Target, NrdI protein: MKPIRILFISIEGNTRNFITHLTQFAEKQHSEDSEKPLIEATEISEQSDFEKETKDYFCFVPTYLDGGNGIDTGVKELMTNVMGEYIAYSTNRNHLIGVVGSGNKNFNEQYCLTAKRYASDYEAPFLADYELRGVPRDEPRVYNALLERLTEVVAEEA

Starting minibinder: MSEMDQLLRRLLDVFYRIREERTPEDVAEMRRIVDQLAPFAPKPIFVHMLVEYLREYGTADPEQVVRKLERYLAARAQ

This is the structural model for those sequences.
Amino acid sequence: MKPIRILFISIEGNTRNFITHLTQFAEKQHSEDSEKPLIEATEISEQSDFEKETKDYFCFVPTYLDGGNGIDTGVKELMTNVMGEYIAYSTNRNHLIGVVGSGNKNFNEQYCLTAKRYASDYEAPFLADYELRGVPRDEPRVYNALLERLTEVVAEEA
Amino acid sequence: MSEMDQLLRRLLDVFYRIREERTPEDVAEMRRIVDQLAPFAPKPIFVHMLVEYLREYGTADPEQVVRKLERYLAARAQ
């Protein structure tokens, strides 16, 4: 089975922490059943270069705390859309097969807003969410959502 | 230190001065440095986005530019 490829951005370390645990969960699944894919995750940050993606990937993105699409008070906030710029680069949007969001539900309508915007803008499904850094029960739920989506994509190509 | 890193450090120094007192000379120096950074775009993402930002907004929010440059340069030193 091809690995589950993830591109993610982490602002406060929460996403990186969840991805680490999700990757360990995938390793355990694979060790018990070789049909369960491993995860290959790559962190995107302002330090990264733009690269052309040639294989299908999932995007994990938290809700940004500062800024967004617009300027309400005059000057746009720098560096608030790094992952969005990456997906828009070259043909990268053509390989995005799903988005997972995270955030703090105490912010109500702001919860997962960035991920939902990406899903809409790049026409990829919003597959799952988790709060903050996640909890252990989020791992199987998110993993299975990714696997289900990957299975759909592979079946459509057949 | 790479040429790109030298330019980013010079840009930070210019913005420290602009934050204290904005002068036409420092604005002109900022613009020259931005033109020298532009050939490095689109790599890395930081430089690409910084050049776009400064060409559009210039010195409108010098505190933000200082914060982002300090954070970026500190991360590279790690």

All structures and outcomes here are computed, with each verdict resting on a score for a predicted interface and none on an experiment.

## Variant 1: position 57

Tyr57Lys, in the binder's third helix, was predicted to be harmless but no improvement, so the starting design remained the incumbent. The tyrosine had rested against target Val75 and Lys76, whereas the lysine found no steady partner. Contacts also shifted around binder residues 42 to 45. The ring's packing appeared dispensable.

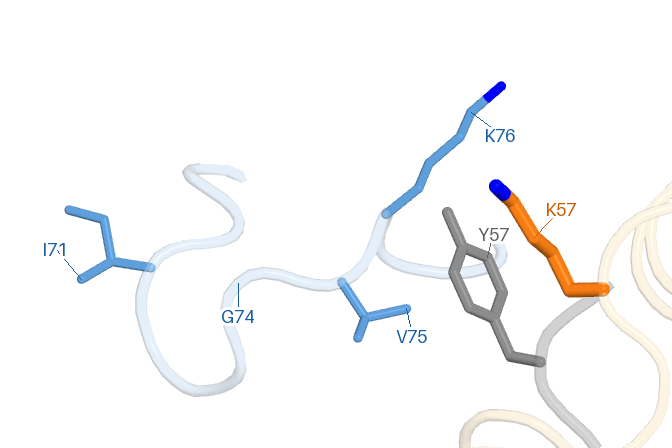
Tyr57Lys, with the old side chain in gray, the new one in orange and target residues, including Val75 and Lys76, in blue. Each close-up shows one of several predicted models, with close polar atoms joined by dashes; the text counts only contacts that most of the models share.

## Variant 2: positions 21, 49 and 53

With Glu21Gln, Met49Glu and Tyr53Arg, the binder was predicted to bind far worse, and it could not be placed reliably. In helix 3, Met49 had lain against target Met79, Val82 and Glu85, and Tyr53 against target Val75 and Leu78. Loop residue Glu21 had no lasting contact. Putting a carboxylate on a partly nonpolar patch beside target Glu85 was a plausible cause, though not an isolated one.

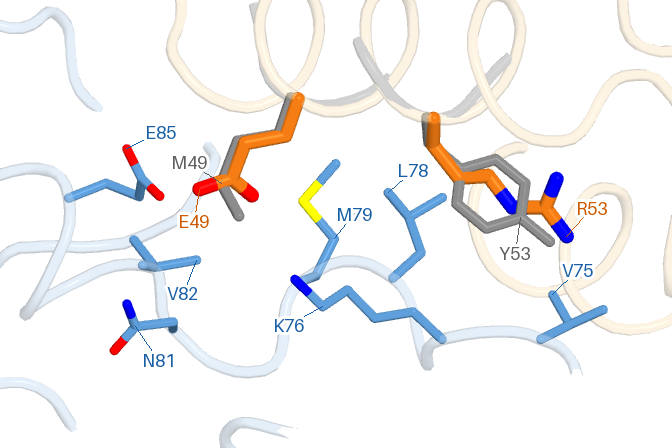
Met49Glu and Tyr53Arg, overlaid on the incumbent's pose near target Val75, Leu78, Met79 and Glu85.

## Variant 3: positions 44, 49 and 61

Pro44Ile, Met49Glu and Asp61Asn were together predicted to be highly damaging, leaving the binding mode uncertain. Both loop residues had been peripheral, Pro44 grazing target residues 46 to 49 and Asp61 grazing target Val75. The recurrence of Met49Glu strengthened the suspicion that negative charge suited this position poorly.

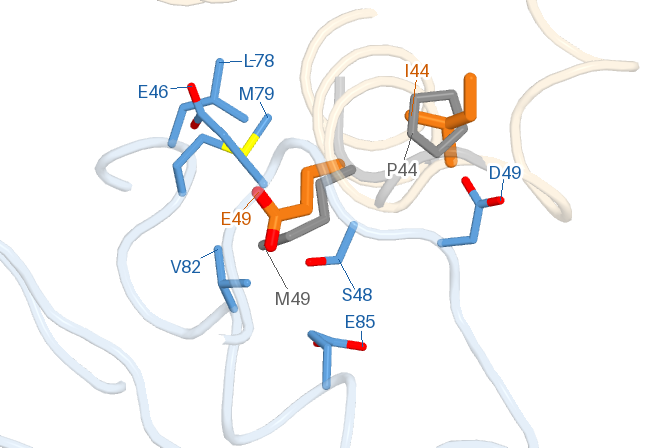
Met49Glu and Pro44Ile on the incumbent's pose, with target Ser48, Asp49, Val82 and Glu85.

## Variant 4: positions 46, 50 and 57

The helix 3 swaps Phe46Leu, Leu50Ala and Tyr57Ile were far inferior by the score, and no dependable complex emerged. Binder Phe46 had packed against target Glu46 and Met79, with a backbone hydrogen bond to the former, while Leu50 skimmed target Leu78 and Met79. Since Tyr57 had already proved replaceable by lysine, lost bulk at 46 and 50 seemed the likelier problem.

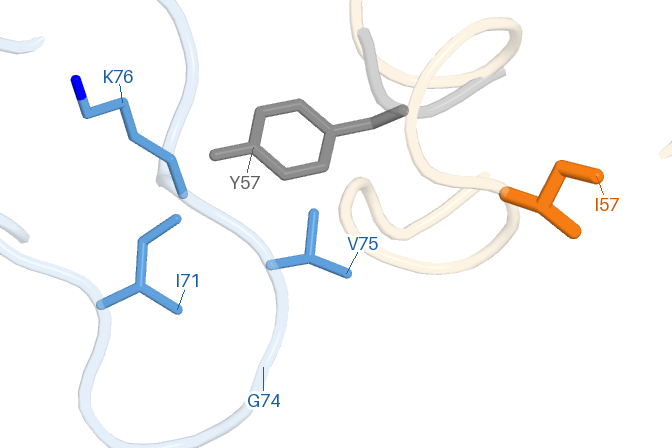
Tyr57Ile, superimposed on the incumbent's pose beside target Val75 and Lys76.

## Variant 5: positions 50, 53 and 76

Combining Leu50Tyr, Tyr53Ile and Arg76Val was predicted to be very harmful. The binder's placement was unresolved, so only the old contacts offered clues. A tyrosine at 50 may have crowded target Leu78 and Met79, and a β-branched isoleucine at 53 may have fitted target Leu78 less well than a flat ring. Arg76, in helix 4, had only brushed target Gln47.

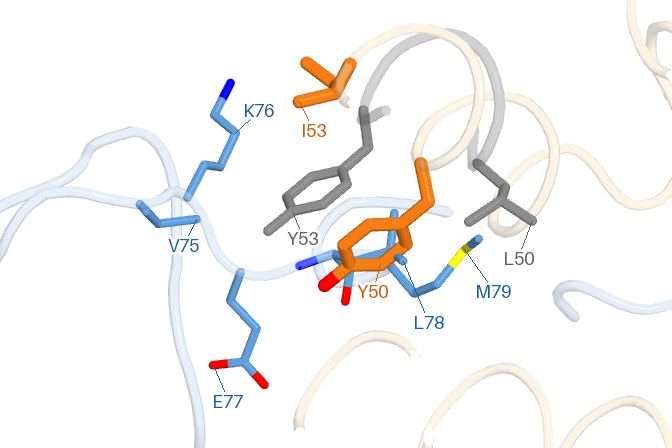
Tyr53Ile and Leu50Tyr on the incumbent's pose, near target Val75, Leu78 and Met79.

## Variant 6: position 46

Phe46Tyr alone was predicted to bind worse. One added hydroxyl was enough to make the docking unreliable. The phenyl ring had sat against target Glu46 and Met79, where there was probably either no room or no hydrogen-bond partner for a polar tip.

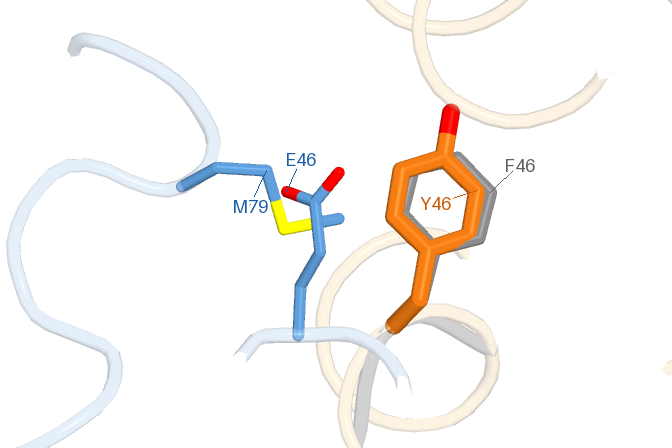
Phe46Tyr beside target Glu46 and Met79.

## Variant 7: positions 45, 49 and 50

Ile45Tyr, Met49Phe and Leu50Tyr gave a design that was much inferior by the score and had no trustworthy orientation. Ile45, at the start of helix 3, had nestled among target Glu46, Ser48, Asp49, Phe50 and Val82, its backbone hydrogen-bonded to that of Ser48. Three larger aromatic side chains may have overfilled this closely fitted face.

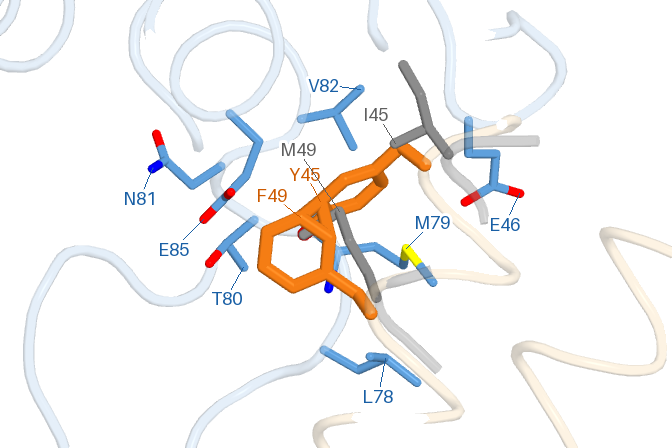
Ile45Tyr and Met49Phe, overlaid on the incumbent's pose with target Glu46, Met79, Val82 and Glu85.

## Variant 8: positions 42, 44 and 76

Much weaker binding was predicted for Pro42Ala, Pro44Ala and Arg76Phe, with no well-defined complex. Pro42, in helix 2, had leaned on target Phe50, while the other two residues made only glancing contact. Removing both prolines may have loosened the turn into helix 3, but the contacts did not account for so large a loss.

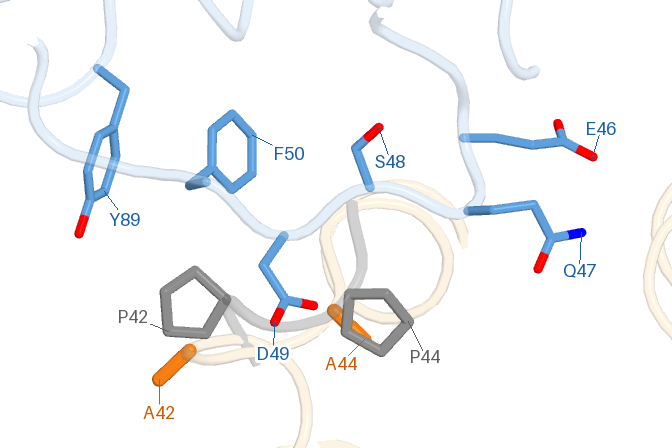
Pro44Ala and Pro42Ala on the incumbent's pose, near target Gln47, Asp49 and Phe50.

## Variant 9: positions 46, 49 and 50

Phe46Arg, Met49Glu and Leu50Phe were predicted to be severely damaging, and the binder's position became uncertain. All three original side chains were nonpolar and lay on or near target Met79. Burying charges there would probably cost more in lost hydration than the surface could repay.

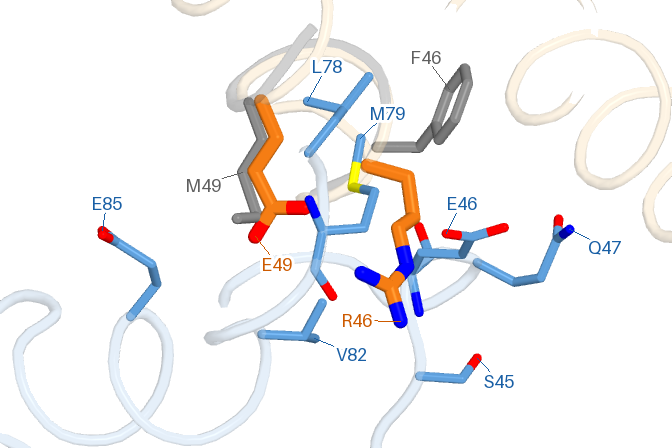
Met49Glu and Phe46Arg, superimposed on the incumbent's pose with target Glu46, Met79 and Glu85.

## Variant 10: position 68

Lys68Met, in helix 4, was predicted to be tolerated without gain, and the starting design stayed the incumbent. The lysine had formed a salt bridge with target Glu77 and had both packed against target Leu78 and hydrogen-bonded to its backbone. Methionine simply lay against target Leu78 and Met79, suggesting that nonpolar contact could stand in for the polar bonds.

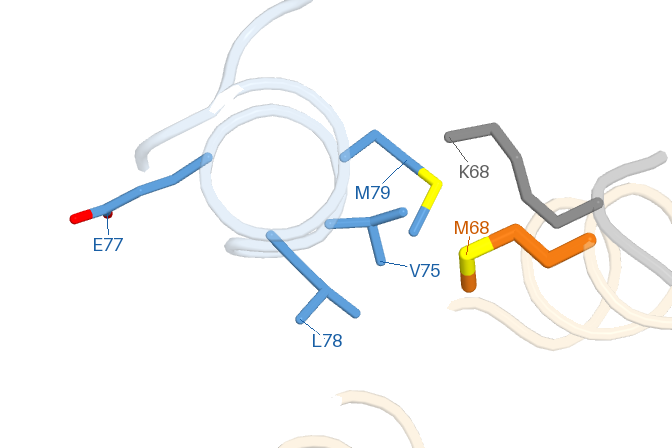
Lys68Met next to target Glu77, Leu78 and Met79.

## Variant 11: positions 42, 68 and 72

The design carrying Pro42Ala, Lys68Arg and Tyr72Phe was predicted to bind better and became the incumbent. Alanine, which has the amide hydrogen that proline lacks, traded packing against target Phe50 for a backbone hydrogen bond to it. Arg68 lost the bridge to target Glu77 but held target Leu78 and reached Met79. In helix 4, Phe72 preserved the packing against target Glu46 and Gln47 and the backbone bond to the latter, so the hydroxyl seemed unnecessary. No single swap could be credited.

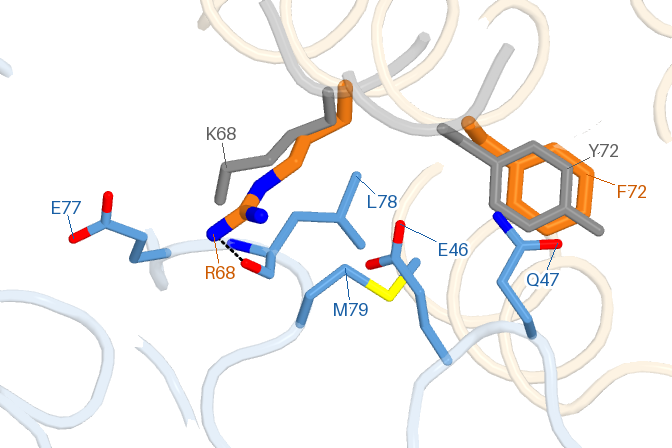
Lys68Arg and Tyr72Phe with target Glu46, Gln47, Leu78 and Met79.

## Variant 12: positions 46, 49 and 75

Phe46Lys, Met49Phe and Ala75Gln were far inferior to the new incumbent by the score and yielded no reliable arrangement. Lysine put a charge where a ring had met target Met79, and a rigid phenylalanine may have failed to follow methionine's path across target Met79, Asn81, Val82 and Glu85. Ala75, in helix 4, had scarcely reached target Gln47.

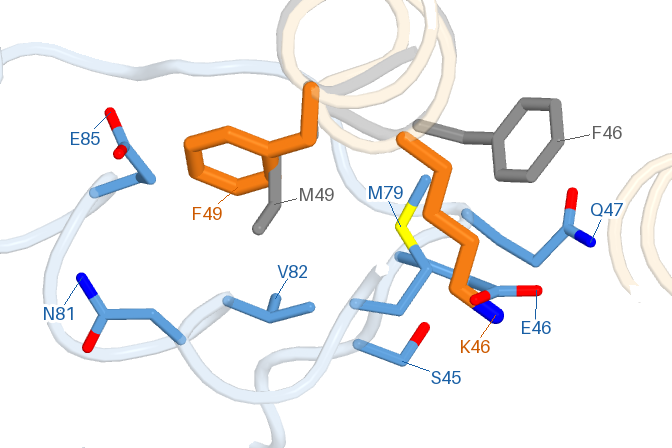
Met49Phe and Phe46Lys on the incumbent's pose, near target Glu46, Met79, Asn81 and Val82.

## Variant 13: position 53

Tyr53His was predicted to be helpful and was carried forward. The smaller ring stayed against target Leu78 but let go of target Val75, which binder Asp61 now contacted. Binder Ile45 also picked up target Asp49. Histidine may have let the neighboring loop settle closer while keeping a flat face on the leucine.

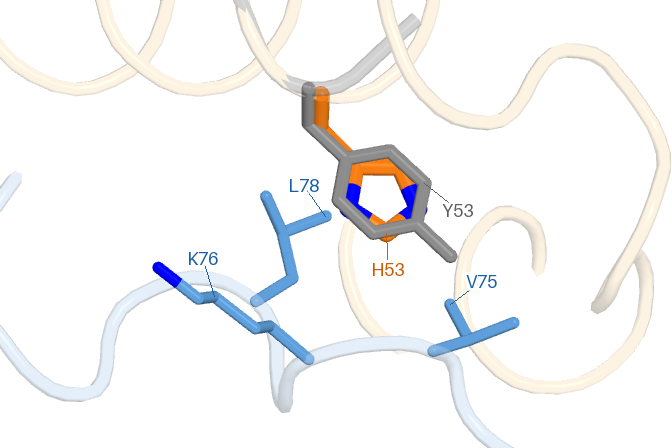
Tyr53His beside target Val75, Lys76 and Leu78.

## Variant 14: positions 42, 49 and 76

Ala42Pro, Met49Asn and Arg76Glu were predicted to be very harmful, with no credible docking. Proline could not donate alanine's backbone hydrogen bond, but the starting design had accommodated it, and Arg76 lay at the fringe near target Gln47. Suspicion fell mainly on the short, polar asparagine, a poor substitute for methionine against target Met79 and Val82.

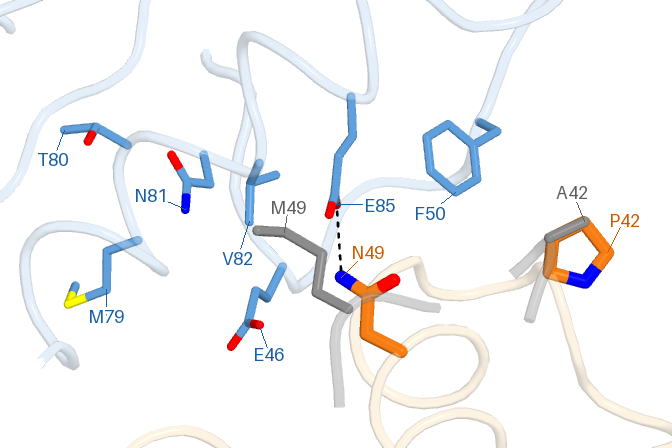
Met49Asn and Ala42Pro with target Phe50, Met79, Val82 and Glu85.

## Variant 15: positions 16, 44 and 68

Tyr16Arg, Pro44Ser and Arg68Lys were superior by the score, and all three entered the incumbent. Position 16, in helix 1, had no stable target contact either way. Ser44 gave up proline's contact with target Gln47, and the backbone bond to target Phe50 moved from binder Ala42 to Lys43, perhaps reflecting a freer loop. Arg68 had by then paired with target Glu46, whereas lysine returned to target Glu77 and the Leu78 backbone. The contributions could not be separated.

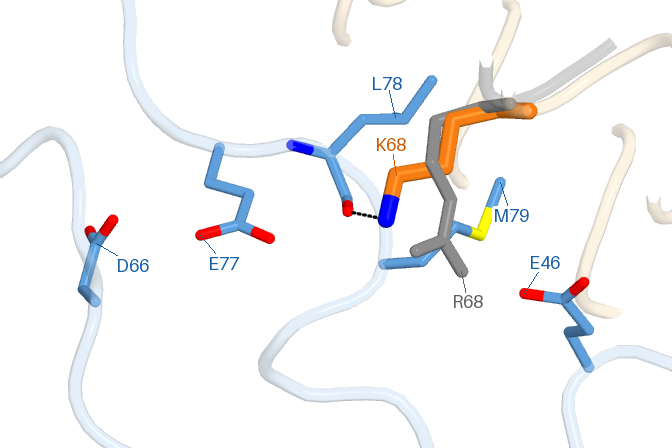
Arg68Lys among target Glu46, Glu77, Leu78 and Met79.

## Variant 16: positions 42, 71 and 75

Together, Ala42Pro, Arg71Glu and Ala75Val were predicted to be advantageous and were kept. Position 42 only grazed target Phe50 and Tyr89 before and after, while the larger Val75 made firmer contact with target Gln47. Yet the swap at 71, in helix 4, removed a salt bridge to target Glu46, and binder Lys68 lost its polar bonds. The added packing may have helped, but the contacts did not fully explain the gain.

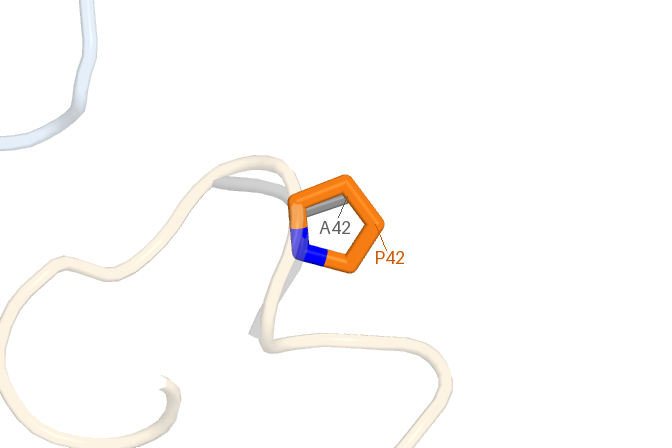
Ala42Pro, with no target residue near enough to be drawn.

## Variant 17: positions 6, 9 and 38

Gln6Arg, Arg9Tyr and Ala38Glu were predicted to be neutral, and the incumbent stood. These positions in helices 1 and 2 made no persistent contact with the target in either form, which probably explained their indifference to charge and size.

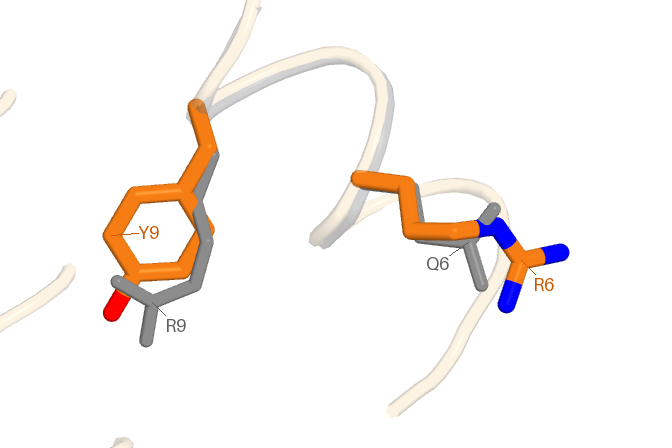
Gln6Arg and Arg9Tyr, with no target residue close enough to show.

## Variant 18: positions 44, 52 and 64

With Ser44Ile, Glu52Ile and Gln64Arg, the design was predicted to bind far worse. Gln64, in helix 4, had hydrogen-bonded to the backbones of target Lys76 and Leu78 while packing against Glu77 and Leu78. Arginine engaged only target Lys76. Binder Asp61 also left target Val75, and binder Glu71 approached the like-charged target Glu46. Position 44 stayed marginal, and Ile52, in helix 3, removed a potential repulsion with target Glu85, so losing the glutamine's fit was the likeliest cause.

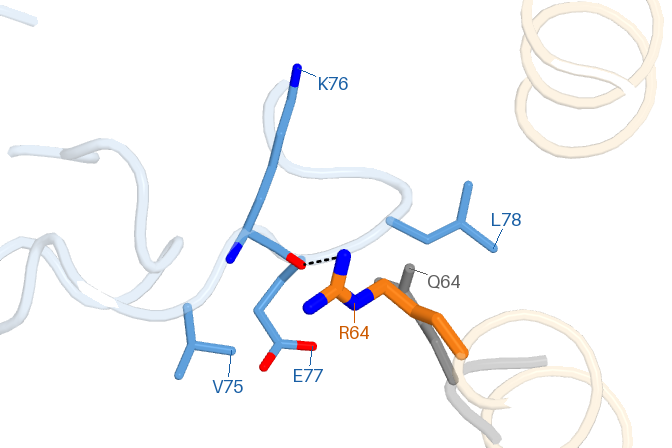
Gln64Arg alongside target Lys76, Glu77 and Leu78.

## The resulting design

Variant 16 was the best overall, with a confidently modelled interface, and was predicted to bind far better than the start. It carried Tyr16Arg, Pro44Ser, Tyr53His, Arg71Glu, Tyr72Phe and Ala75Val, positions 42 and 68 having returned to their original residues.

Final sequence: MSEMDQLLRRLLDVFRRIREERTPEDVAEMRRIVDQLAPFAPKSIFVHMLVEHLREYGTADPEQVVRKLEEFLAVRAQ

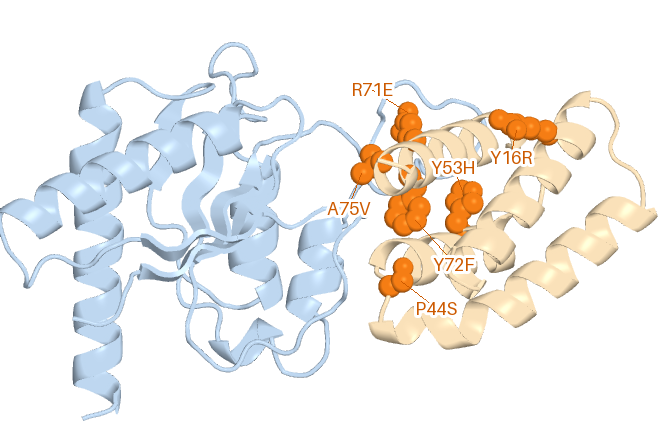
The whole final complex, with the target in pale blue, the binder in pale orange and side chains that differ from the start as orange spheres.

## What NrdI wants from a binder

The predictions favored a closely fitted nonpolar face on helix 3: Ile45 against target Phe50 and Val82, Phe46 against target Glu46 and Met79, and flexible Met49 across target Met79 and Val82. A compact histidine at 53 suited target Leu78, and the backbone just before this helix could bond to target Phe50.

On helix 4, they favored Gln64 for hydrogen bonds to the target backbone, a long side chain at 68 against target Leu78, and nonpolar Phe72 and Val75 at target Gln47. Individual salt bridges appeared expendable, as did the ring at binder position 57.

The predictions argued against even a hydroxyl on binder Phe46. With less certainty, because the swaps came in groups, they also disfavored charged or short polar residues at 46 and 49, bulky aromatics at 45, 49 and 50, and arginine at 64.